Single-residue edits to a minibinder against a formylmethanofuran dehydrogenase subunit E domain protein

The target was the formylmethanofuran dehydrogenase subunit E domain-containing protein from a Thermoprotei archaeon.

Target sequence: MLSPEEAVKFHGHAGPFLAWGYRAGRLATEKLKPNGIKEMSCVAKLPLEIPYTCIVDGVQAGSCCTLGKQNLKVEPGDEVELTFKCNGRILKVAPALDLKRLLLRHGKREAYKFVMKMSENMLFRVVEENGR

Starting binder sequence: HHRRRFRRRLRRIRREIISELFDILAQILERADERIRNDPELRKRIIDAFLDESEAVDDFFEALERQ

Co-folded model of the target and the binder:
């Protein structure tokens, strides 16, 4: 797992979509508690265009899910929805706020800072699906 | 020089005010969390209202900078 500063260096700049993806990865890790780097997987459904695709870099920096390990996959979608799976548990995570509106109004750097500070209740709609 | 320092101070104050608005929103969502969690439409309206307020603050400071 990278620090927020390392995530920004990895991605190349600070932005709200990077931050949202990073924090979603942290949320899933804290809730699902994978014991190894391959126990959790993520399918990221999102528009395949910048800035939405920046979420993918955030998830890789904030969790054990990476494209290279193939426990992160990206699929096209009209809206952002991340599906994390670990040991039969499923966590679906979607934005609770309009990230693009935040970006366009405040700019990348300020919107990044806001997203990194916001509570989970402001950032995420979370649904946990269990077989039991 | 005075104008550049003044503009930097305005941007700093603007950022701080907007950050405080989001802190207030976070506290509201935490305190009423169960009710908001169970009503997605209410949750969306509250968050959108705070985004509207942050944009109004931006508009105010943009007008000041044009002066």
């Amino acid at each position: 797992m990278l620090s927020p500063e390392e995530a920004v260096k990895f991605h190349g700049h600070a932005g709200p979509f990077l931050a949202w993806g990073y924090r979603a990865g942290r949320l899933a890790t804290e809730k699902l508690k994978p014991n190894g780097i391959k126990e959790m997987s993520c399918v990221a459904k999102l528009p395949l265009e910048i800035p939405y695709t920046c979420i993918v870099d955030g998830v890789q920096a904030g969790s054990c899910c990476t494209l290279g390990k193939q426990n992160l996959k990206v699929e096209p979608g009209d809206e952002v929805e991340l599906t994390f799976k670990c040991n039969g548990r499923i966590l679906k995570v979607a934005p609770a706020l309009d990230l693009k509106r935040l970006l366009l109004r405040h700019g990348k750097r300020e919107a990044y800072k806001f997203v990194m500070k916001m509570s989970e209740n402001m950032l995420f709609r979370v649904v946990e699906e269990n077989g039991r | 020089h005075h104008r550049r320092r003044f503009r930097r101070r305005l941007r700093r104050i603007r950022r701080e005010i907007i950050s405080e608005l989001f802190d207030i929103l976070a506290q509201i969502l935490e305190r009423a969390d169960e009710r908001i969690r169970n009503d997605p439409e209410l949750r969306k309206r509250i968050i959108d209202a705070f985004l509207d307020e942050s944009e109004a603050v931006d508009d105010f400071f943009e007008a000041l900078e044009r002066q």

All structures and effects came from computed models of the complex, so they are predictions, not measurements.

Candidate 1. The edit was E to K at position 30, in the binder's first helix. Predicted outcome: essentially no change in affinity. The starting design had no reliable placement on the target, and this charge reversal did not supply one. The starting design remained the template, meaning the best design so far.

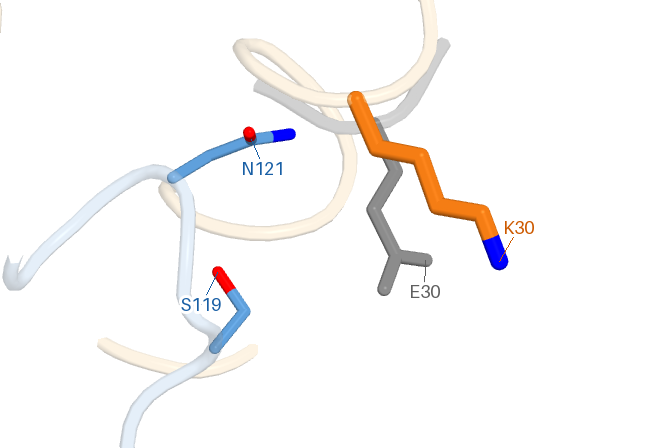
E to K at position 30 with target S119 and N121, showing the old side chain in gray, the new one in orange and target residues in blue. Dashes in these pictures mark polar contacts in a single prediction; a bond that most other predictions lack is treated as absent in the text.

Candidate 2. With L changed to F at position 51, in the third helix, the predicted interaction was undermined. Neither version settled into a dependable pose, so no contact could explain the cost of the larger, aromatic side chain. The edit was dropped.

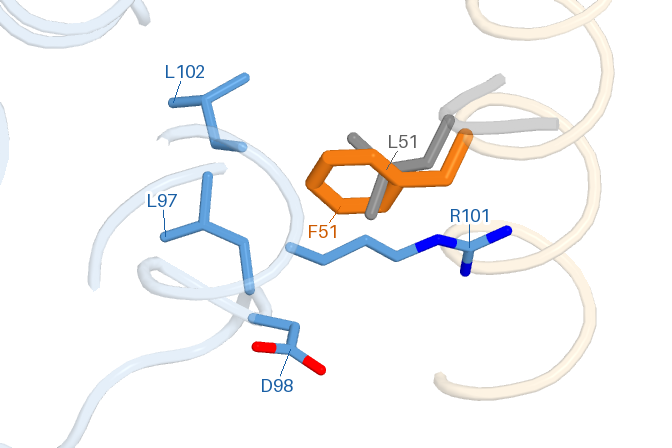
L to F at position 51, with target L97, D98, R101 and L102.

Candidate 3. With D changed to S at position 23, in the first helix, predicted binding resembled that of the template. Removing this negative charge left the binder's placement uncertain, and the edit was not kept.

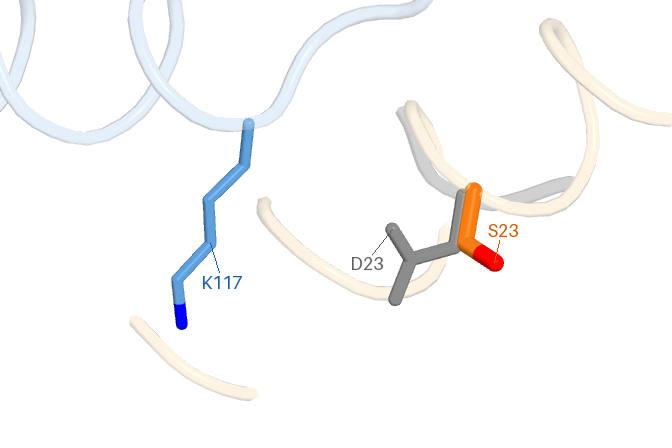
D to S at position 23, with target K117.

Candidate 4. For predicted binding, A to G at position 26 was strongly beneficial. The binder now took a defined pose, with G26 in the first helix grazing the target's loop residue S119. Glycine usually destabilizes a helix, but losing the methyl group may have let this one lie closer to the target. This candidate became the template.

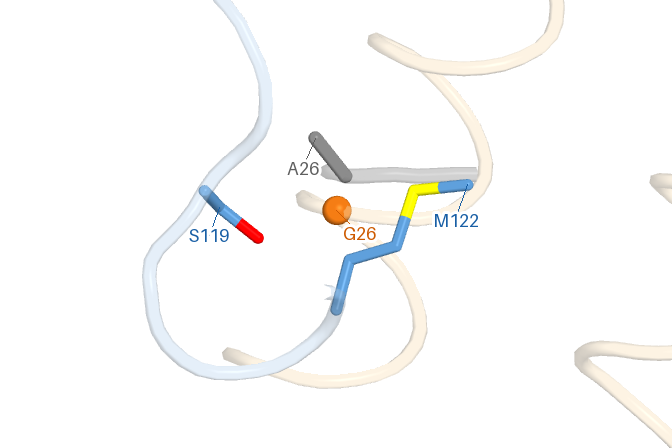
A to G at position 26, with target S119 and M122.

Candidate 5. Benchmarked against the template, the variant with D to P at position 58 ranked lower for predicted binding. D58, in the third helix, had packed against target H106, whereas proline only brushed R105 and H106. Proline lacks a backbone NH and probably distorted the helix, besides removing an acid from a basic part of the target. D58 was retained.

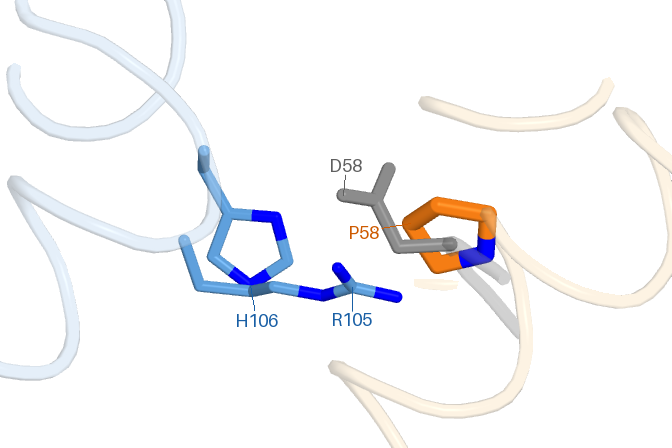
D to P at position 58, with target R105 and H106.

Candidate 6. With D changed to F at position 48, the binder was expected to bind much worse. D48, in the third helix, had made only glancing contact with target R101, yet with phenylalanine the binder no longer had a reliable pose. A bulky hydrophobic ring may have been hard to accommodate there. The edit was rejected.

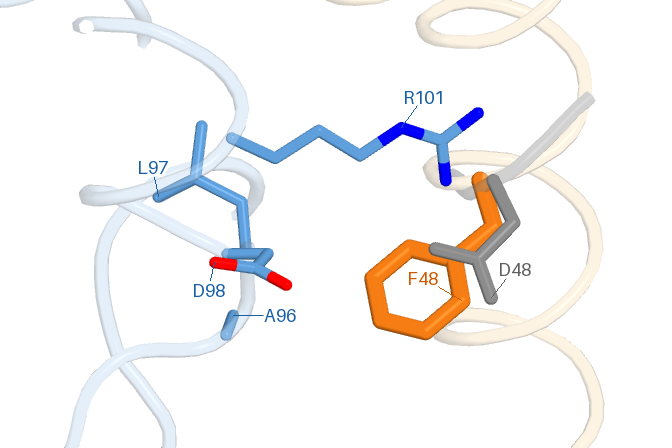
D to F at position 48, with target A96, L97, D98 and R101.

Candidate 7. The edit was E to K at position 62, in the third helix. Predicted outcome: a gain of affinity. E62 had no persistent target contact, while K62 lightly touched target R105, a like charge that was unlikely to help directly. Elsewhere, binder D58 gained a salt bridge to R105, and binder S54 lost a hydrogen bond to target H106. The benefit may have come from that rearrangement. The edit joined G26 in the template.

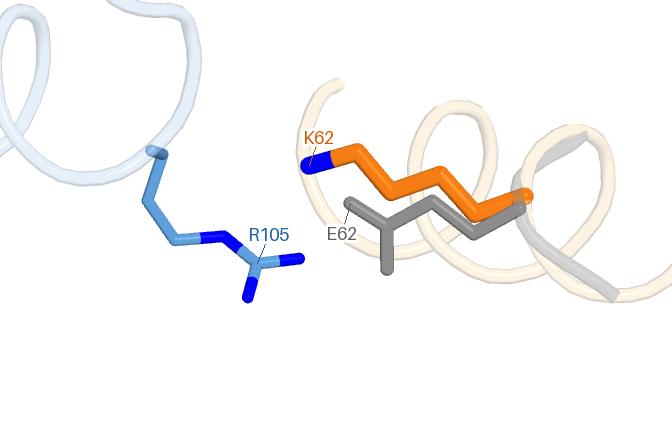
E to K at position 62, with target R105.

Candidate 8. With L changed to N at position 25, in the first helix, the predicted interaction was reinforced. L25 had packed against target M122, which asparagine only skimmed. However, binder F50 now packed on M122, binder S19 packed on target F114, and binder R43 hydrogen-bonded to the backbone of target F124. Giving up one hydrophobic contact apparently allowed a better overall fit. N25 was carried forward with G26 and K62.

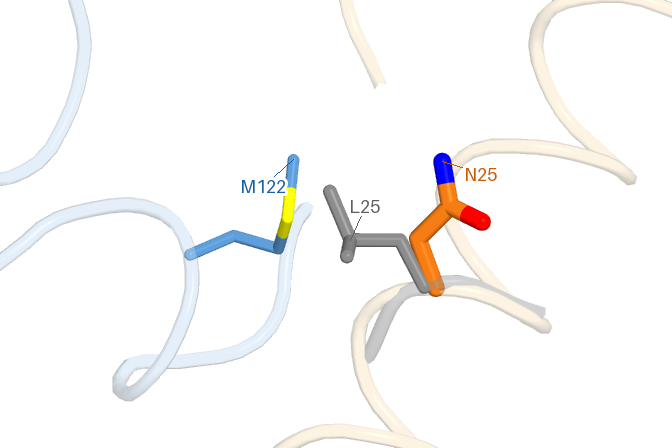
L to N at position 25, with target M122.

Candidate 9. With D changed to N at position 48, predicted binding was close to that of the template. Both residues made marginal contact with target R101. The negative charge therefore seemed dispensable, which suggested that phenylalanine's earlier cost came from its bulk or hydrophobicity. The template kept D48.

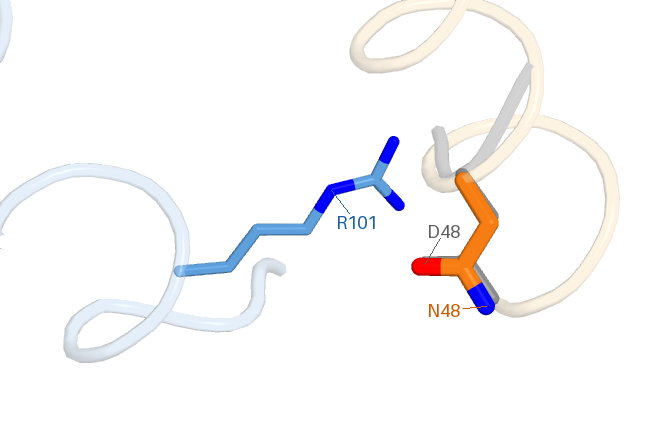
D to N at position 48, with target R101.

Candidate 10. As far as predicted binding went, R to A at position 66 was neutral. Neither residue, at the end of the third helix, had lasting contact with the target, consistent with a position outside the interface. The edit was not adopted.

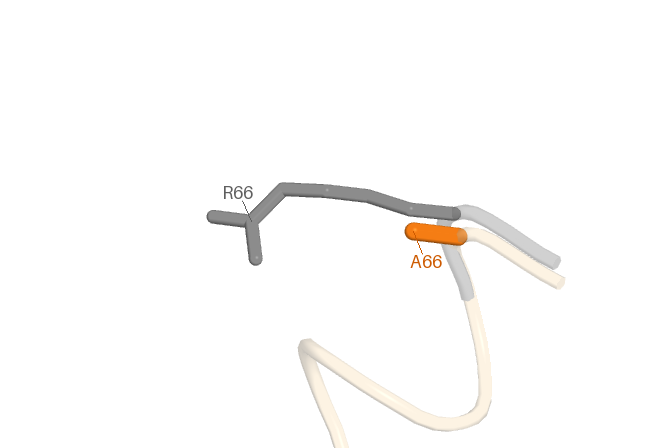
R to A at position 66, with no target residue near enough to be drawn.

Candidate 11. Compared with the template, the variant with R to A at position 8 ranked about equally for predicted binding. This position, early in the first helix, did not engage the target consistently with either side chain, so the arginine probably contributed little. The template was unchanged.

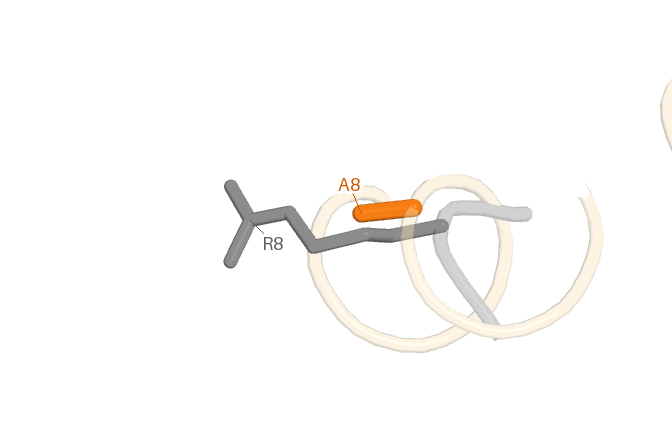
R to A at position 8, with no target residue near enough to be drawn.

Candidate 12. With L changed to I at position 29, the binder was expected to bind far less well. L29, in the first helix, had packed against target N121 and M122, but isoleucine kept only N121. Binder N25 moved onto M122, while binder F50 lost M122, S19 lost target F114, and K62 was no longer near target R105. Isoleucine branches closer to the backbone, and this difference in shape probably shifted the binder's seating. L29 stayed.

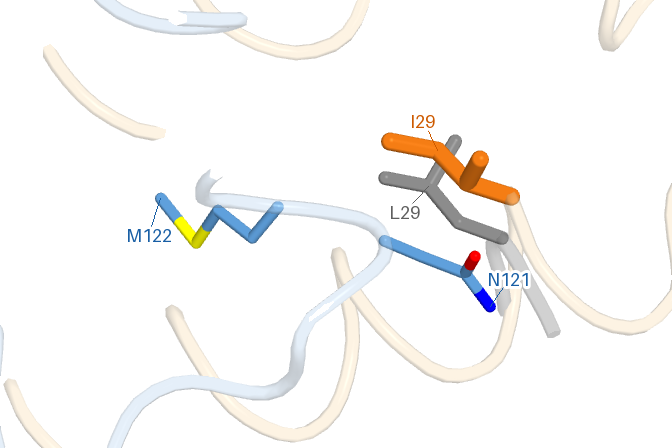
L to I at position 29, with target N121 and M122.

Candidate 13. The edit was I to F at position 47, in the third helix. Predicted outcome: a large loss of affinity. I47 had rested against the target's loop residues A96 and L97, and with phenylalanine the binder's placement became uncertain. The site appeared to suit a compact aliphatic group better than a rigid ring. The edit was discarded.

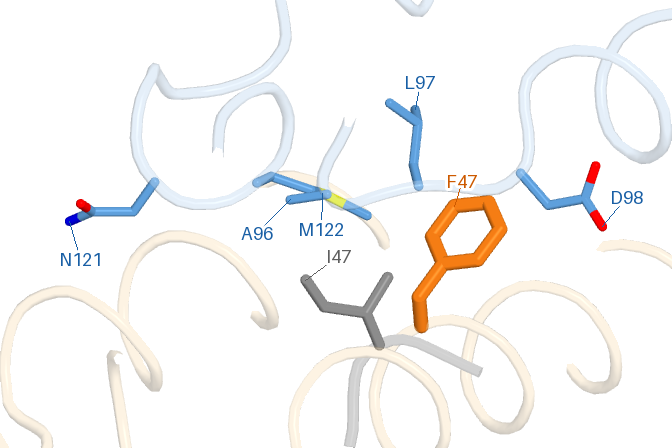
I to F at position 47, with target A96, L97, D98, N121 and M122.

Candidate 14. With F changed to M at position 22, in the first helix, the predicted interaction was severely undermined. F22 had packed against target L102, F114, M118 and M122. Methionine lost L102 and picked up K117. Binder I47 and F50 gained packing on target M122 and M118, respectively, and binder S54 regained its hydrogen bond to target H106, but binder S19 and D58 lost packing on F114 and H106. A flexible chain probably filled this hydrophobic site less well than the ring. F22 was retained.

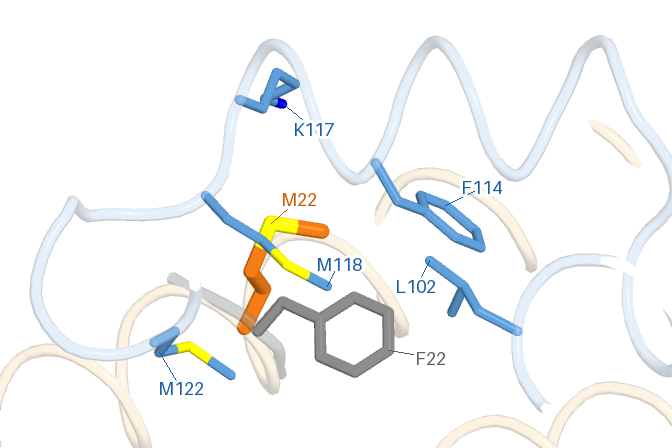
F to M at position 22, with target L102, F114, K117, M118 and M122.

Candidate 15. With E changed to K at position 55, in the third helix, predicted binding trailed far behind that of the template. E55 had formed a salt bridge with target R101, along with packing and a backbone hydrogen bond to target R105. Lysine kept only the packing, and a new contact between binder L51 and target L97 did not compensate. A positive charge beside two arginines was probably repelled. The edit was rejected.

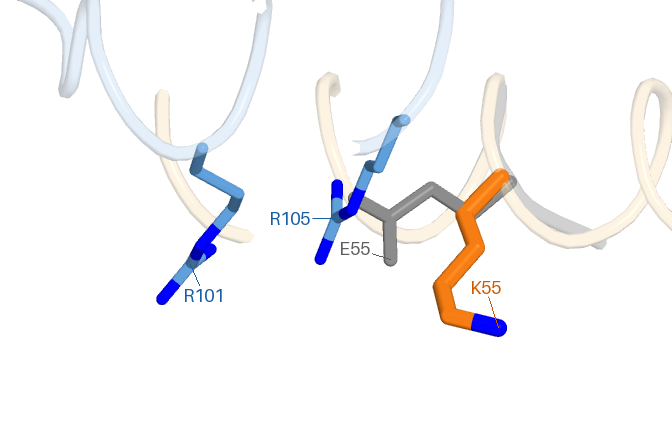
E to K at position 55, with target R101 and R105.

Candidate 16. For predicted binding, F to L at position 50 was strongly detrimental. F50, in the third helix, had packed against target M122, whereas leucine made no stable contact with the target. The smaller side chain likely could not reach the methionine, whose sulfur often pairs well with aromatic rings. F50 stayed.

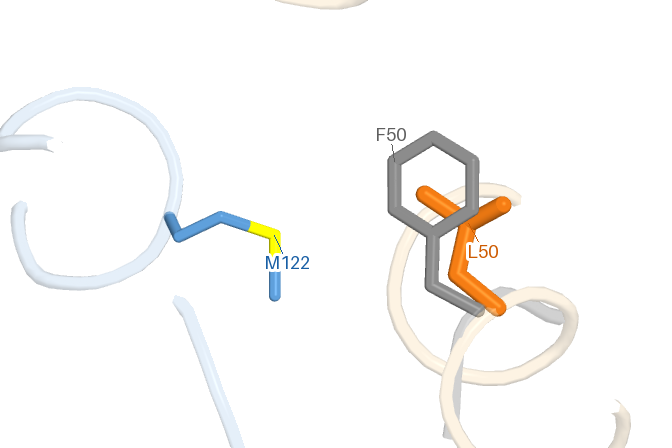
F to L at position 50, with target M122.

The best design overall was candidate 8, which combined A to G at position 26, E to K at position 62 and L to N at position 25. It had a confidently modelled interface and far better predicted binding than the starting design.

Final binder sequence: HHRRRFRRRLRRIRREIISELFDINGQILERADERIRNDPELRKRIIDAFLDESEAVDDFFKALERQ

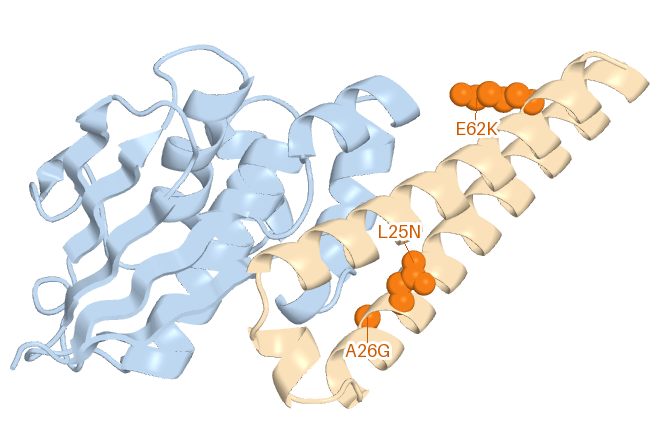
The final complex, with the target in pale blue, the binder in pale orange and the side chains that differ from the start as orange spheres.

Against this target, the predictions favored closely fitted hydrophobic packing next to a cluster of acidic binder residues. The packing called for an aromatic ring at binder position 22, against target L102, F114, M118 and M122, and another at position 50, against M122. It also called for leucine at position 29, against target N121 and M122, and a compact aliphatic residue such as isoleucine at position 47, against target A96 and L97. Nearby in the binder, glycine was preferred to alanine at position 26, and asparagine to leucine at position 25.

The target's basic helix was met by the binder's acids, with D52 and E55 pairing with R101, and E55, D58 and D59 contacting R105. Binder L51 also packed on R101, while lysine at position 62 was favored over glutamate, probably indirectly. Further modelled contacts, never tested by an edit, were binder R15 with target E110, binder I18 and S19 with target F114, and binder R43 with the backbone of target N121 and F124.

The predictions argued against a positive charge at binder position 55, proline at 58, and phenylalanine at 47 or 48 and, on weaker structural evidence, at 51. They also disfavored seemingly conservative hydrophobic swaps at 22, 29 and 50, where side-chain shape appeared to matter as much as hydrophobicity.